Designing a minibinder against bacterial D,D-heptose 1,7-bisphosphate phosphatase

Target phosphatase: MKKPCAFLDRDGVINVDHDYVHLPEQLEFIPTAPEAIRWLNENGYLVVVVTNQSGIARGKFTQEQFYRFTEYLDERLAEHGAHIDATYHCPYHPDGIVPEFTMESQLRKPAPGMLLKAMAEHPIEVRGSFLIGDNVRDVSAAERAGIPGYLFLEGELRPFVESIAARVGR

Starting binder, 72 residues: RLKLENEEDTDKAMNKAVAAGNKADDPELVEGLKKYLKEFSKEDLEYLVKELAKYSQRYADFLKKVVDEVLQ

The two are predicted to dock like this:
């Protein structure tokens, strides 16, 4: 049975953006981010992370470090009764230094590739789906994928998410 | 005047416009955007609209309306 999806950027939306976050000690939640995700879980949304991770192409950390941080993040969210249904990342960037990741990619936002891939791989109902990001490129990726995008700049994530869900869920 | 000298400055301005456009029926947010935009030259404002259009025509149209009001 298809469900609407809340697509979330990671850095600047779920966790505070400390540049190239990849280690457990760098994790700092955006205020009420775990509660926002739990609210989405309890209110009929799939929750999917779509995150550009150019640090991999730029040699700041590895894909293995990204996966380990993702597991750590998932565990910390579980302590709040929250879960992410899937995580998509783009390790590519044309200005990278790691050859296998130094390229253009349709996965990298503002291109819609990660969102389209999630829509193909999960039972996502596009009606009522939305994206929250902290950059206009996130909003662009969402619009190109056929869903509205919303810009979160500051404050608490849970009330922001609830207000958006009320607007799109009618 | 030259507040759009690099990609970071342009991104910040575009993000501010999009955030206000998300709540375009909130006059306080729209007025705040107008005050912010008054700090830019006409040339920079026209450039900002053009750059935002590369990402979203809907938000570029909103920004153009606000820019026109600022420049009158």

The site on the target includes a helical stretch carrying V136, R137, V139, S140, E143 and R144, a strand running through G149, Y150 and L151, and nearby loop residues such as N135 and L153. The binder meets it with its first helix and with residues 54 to 59, which run from its third helix through a loop into its fourth. All structures and binding effects here are computed, not measured, and may be mistaken. Each mutant is compared with the template, meaning the best design so far, and every swap is in the binder.

1. S56Q is a poorer predicted binder than the starting design. S56 sits in the loop between the third and fourth helices and hydrogen-bonds to the target's E143, while the mutant cannot be placed on the target with confidence. Glutamine can also donate a hydrogen bond, so the likely difficulty is its length in a spot that serine already reaches.

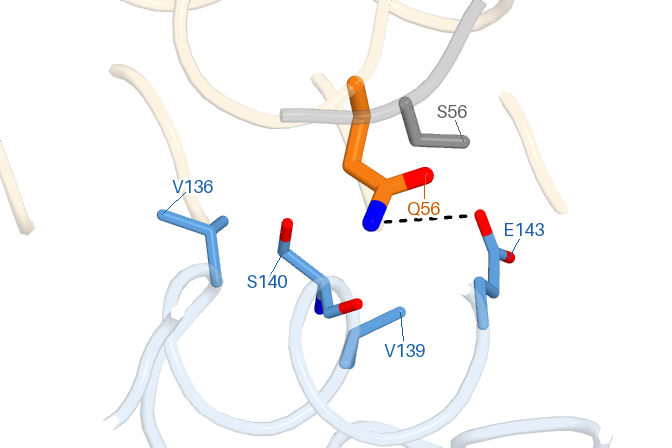
S56Q beside the target's V136, V139, S140 and E143, with the old side chain gray, the new one orange and target residues blue. These views use one predicted model apiece and draw its polar contacts as dashes; only those that persist from model to model count as bonds in the text.

2. K54M is predicted to be harmless, with no real gain. Lysine and methionine at this third-helix position both hydrogen-bond through their backbone to the target's R144. A main-chain bond can survive a change of side chain, which probably explains the tolerance. The template keeps K54.

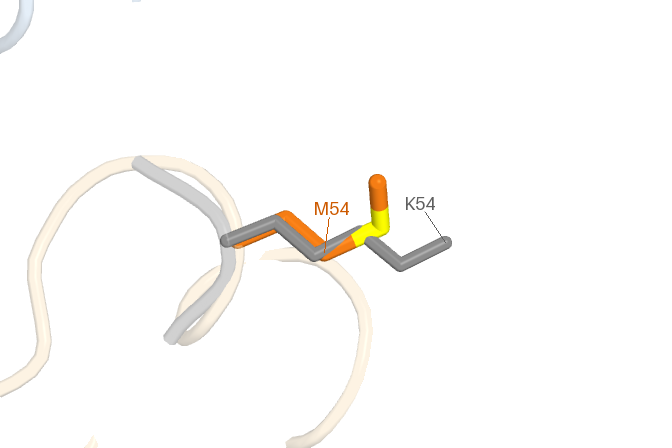
The K54M swap, with no target residue near enough to be drawn.

3. N15G is predicted to be damaging. N15, in the first helix, lies against the target's N135 and L151 and hydrogen-bonds to the backbone of V136. Glycine has no side chain to do either job and also tends to weaken helices. The mutant has no reliable docked position.

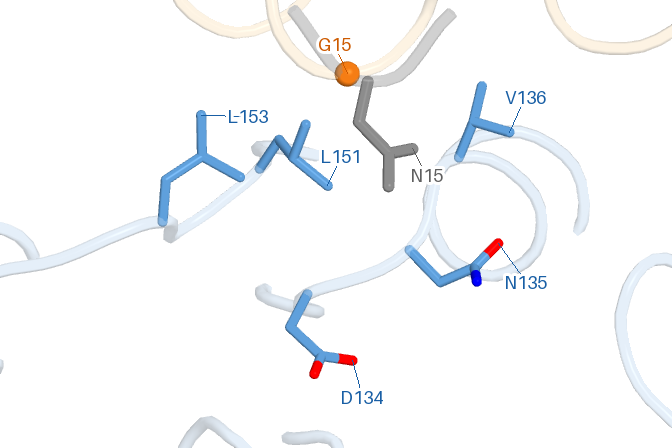
N15G with the target's D134, N135, V136, L151 and L153.

4. E7I is about level with the template by the score. The first-helix glutamate forms a salt bridge with the target's R137, whereas isoleucine makes no lasting contact. That bridge appears dispensable, perhaps because the binder's D11 pairs with the same arginine. The swap is not carried forward.

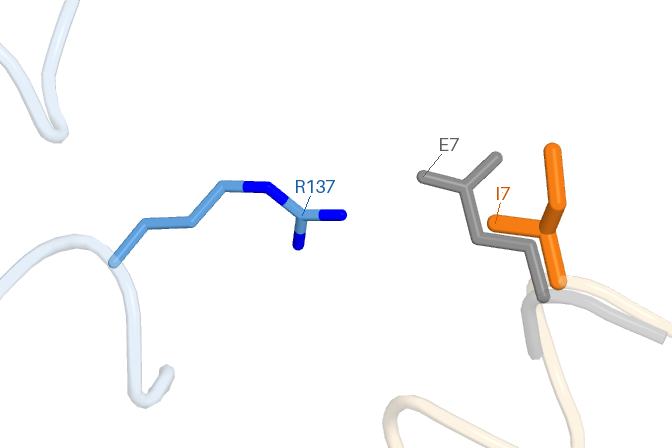
E7I and the target's R137.

5. N15H is inferior by the score. Asparagine's packing and its bond to the target's V136 backbone give way to an uncertain binding arrangement. Histidine can form hydrogen bonds too, but its ring is bulkier and presents them at different angles, so polarity alone seems insufficient here.

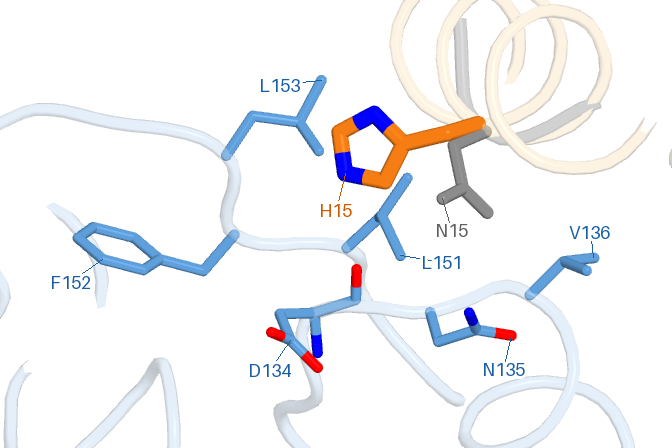
N15H, laid onto the earlier design's pose, with the target's D134, N135, V136, L151, F152 and L153.

6. N22F is predicted to be tolerated, leaving binding much the same. N22, late in the first helix, rests on the target's Y150, and its backbone hydrogen-bonds to R167. Phenylalanine loses that bond but touches Y150, F160, I164 and R167, while the binder's N15 picks up contact with L153. The added packing may simply offset the lost polar interaction, and the template keeps N22.

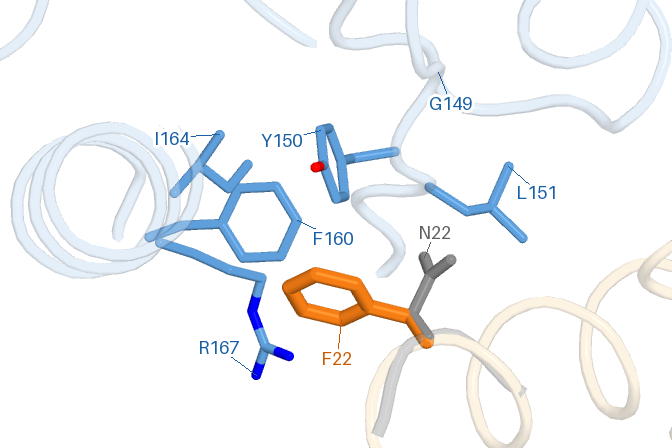
N22F among the target's G149, Y150, L151, F160, I164 and R167.

7. N15D is predicted to be harmful, and the model no longer settles on a bound position. Aspartate is nearly the shape of asparagine, but it replaces the amide's hydrogen-bond donor with a negatively charged oxygen, near the target's D134. Taken with glycine and histidine, this suggests that the fit against N135, L151 and the V136 backbone calls for a small, neutral amide.

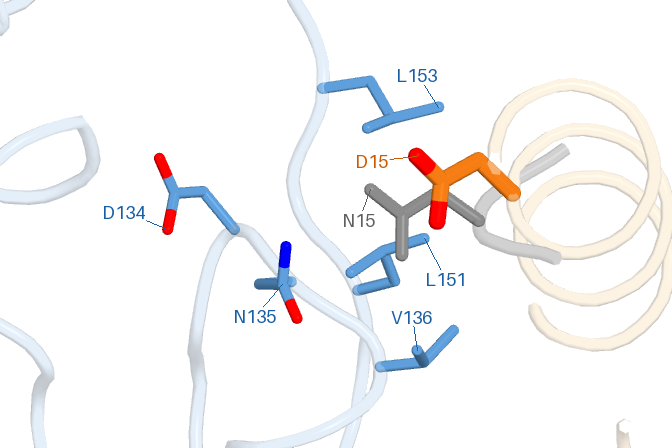
N15D with the target's D134, N135, V136, L151 and L153.

8. D11E with K54L is a far better predicted binder and becomes the template. In the first helix, D11 has only a salt bridge to the target's R137. The longer E11 keeps it and also reaches N135, both packing against it and hydrogen-bonding to it. L54 only grazes R144, where K54 has a backbone bond, and the binder's E7 and Y55 lose their polar links to R137. The reach of glutamate is a plausible source of the gain, but the two swaps arrive together and neither can be credited alone.

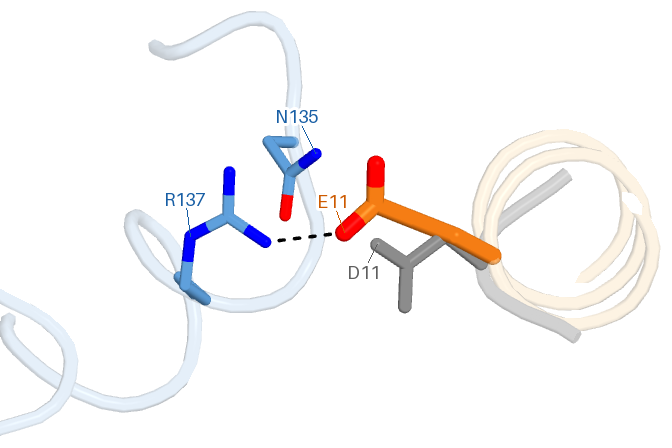
D11E with the target's N135 and R137.

9. K23R is predicted to be helpful and joins the template. This loop lysine hydrogen-bonds to the target's S163, while arginine instead lies near R167, a pairing of like charges that does not explain an improvement. Elsewhere, the binder's V18 gains packing on V139 and N22 bonds to the backbone of G149, which Y59 lets go. The benefit may come from a small shift in how the first helix sits.

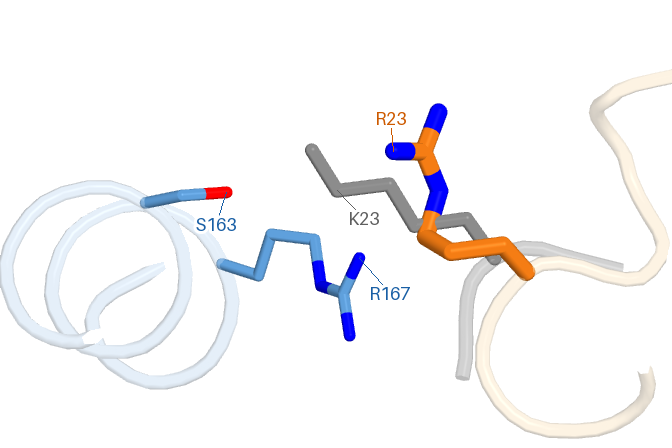
K23R with the target's S163 and R167.

10. E11K is predicted to be severely damaging. Glutamate engages the target's N135 and R137, whereas the lysine mutant yields no trustworthy complex. Reversing the charge removes the salt bridge and would put a positive group beside arginine, a likely reason for so large a loss.

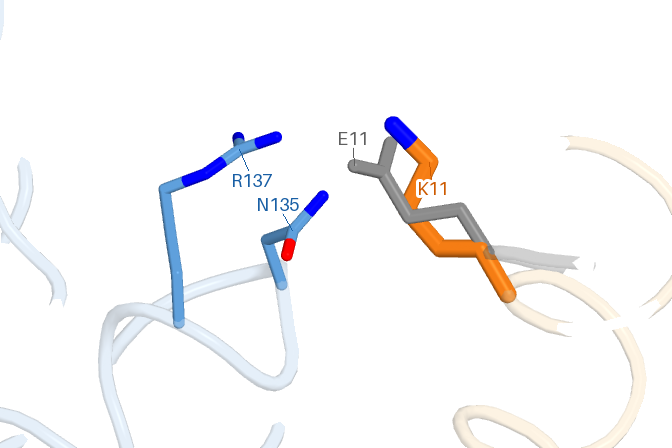
E11K with the target's N135 and R137.

11. N15G, now made in the current template, is a far poorer predicted binder. Without asparagine's contacts to the target's N135, V136 and L151, the docking again becomes uncertain. The swaps adopted since the start evidently do not make up for this side chain.

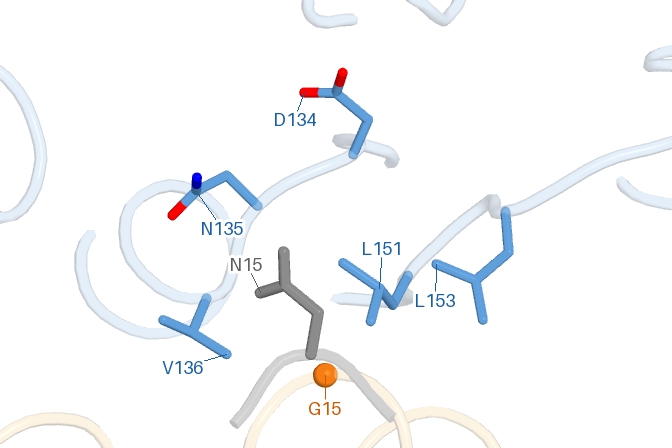
N15G in the current template, with the target's D134, N135, V136, L151 and L153.

12. L52I is far inferior by the score. L52, in the third helix, just brushes the target's V136, and isoleucine has no consistent contact. So small a change in contacts does not account for the loss. One possibility is that isoleucine, which branches close to the backbone, disturbs the binder's own packing ahead of Y55 and S56.

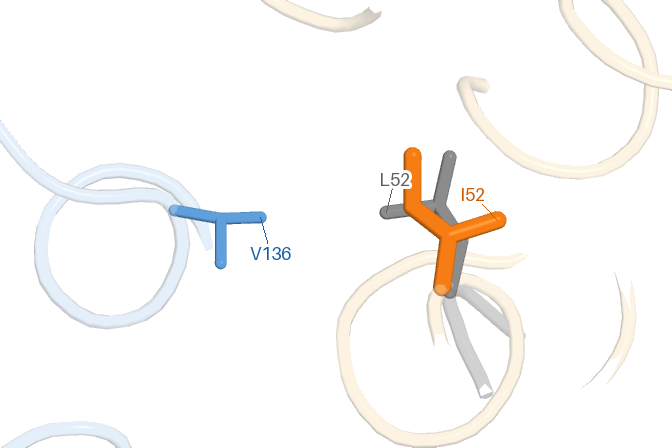
L52I and the target's V136.

13. E11D with L54R is predicted to be harmful. The shorter aspartate retains the salt bridge to the target's R137 but loses N135. Position 54 bonds through its backbone to R144 both in this template and in the mutant. The binder's Y55 regains its hydrogen bond to R137, while N22 loses its bond to G149. The result agrees with a preference for glutamate at 11, though the new positive charge at 54 could also contribute.

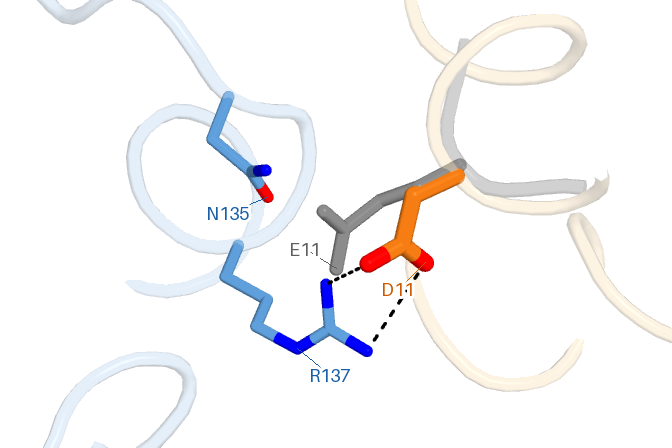
E11D, from the mutant also carrying L54R, with the target's N135 and R137.

14. E11D with Y59R is a much poorer predicted binder, with no dependable placement on the target. In the template, E11 engages the target's N135 and R137, and Y59 in the fourth helix lies on V139. A charged arginine is a poor substitute for an aromatic ring against valine. Since the previous mutant still docks with D11, Y59R may deepen the loss, but it is not tested alone.

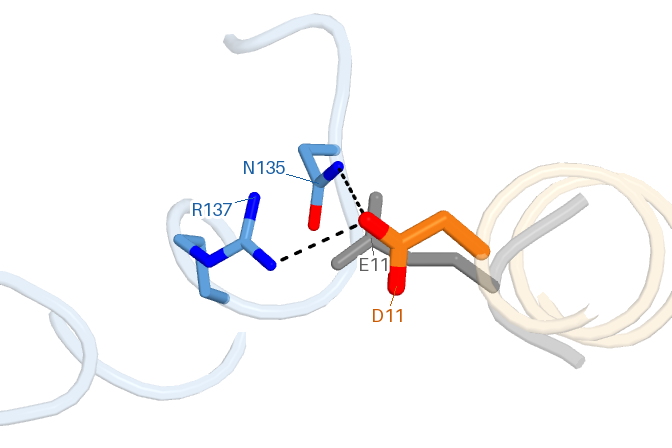
E11D, from the mutant also carrying Y59R, with the target's N135 and R137.

15. N22Q is predicted to be advantageous and is adopted. Both amides hydrogen-bond to the backbone of the target's G149 and L151 and rest on Y150. The binder's R58 loses its salt bridge to E143, so the gain is not a matter of added contacts. Glutamine may meet the strand with less strain, and it generally suits a helix better than asparagine does.

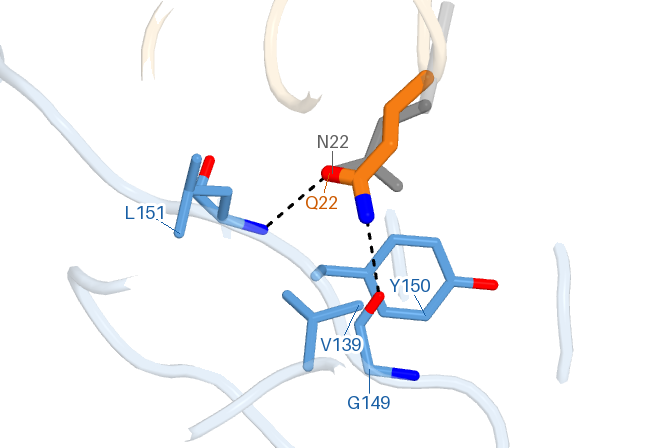
N22Q with the target's V139, G149, Y150 and L151.

The best design overall carries D11E, Q22 in place of N22, K23R and K54L. It is a far better predicted binder than the start, and its modelled interface is confident.

Final binder: RLKLENEEDTEKAMNKAVAAGQRADDPELVEGLKKYLKEFSKEDLEYLVKELALYSQRYADFLKKVVDEVLQ

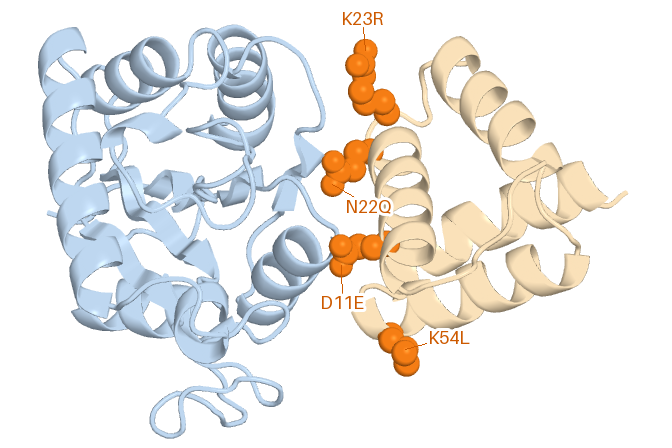
The final complex, with the target pale blue, the binder pale orange and the side chains that differ from the start as orange spheres.

The predictions favor a first helix with an acid at 11, probably glutamate, spanning the target's N135 and R137, asparagine at 15 bonding to the V136 backbone, and glutamine at 22 along the G149 to L151 strand. They also favor arginine over lysine at 23, leucine over isoleucine at 52, and the small serine at 56 facing E143. The binder's M14, V18, Y55 and Y59 supply nonpolar packing around the target's V136, V139 and L151, although none is tested alone. Position 7 can spare its charge, and 54 accepts methionine. The changes to avoid, on these predictions, are a positive charge at 11, glycine, histidine or aspartate at 15, isoleucine at 52, glutamine at 56 and, less certainly, arginine at 59.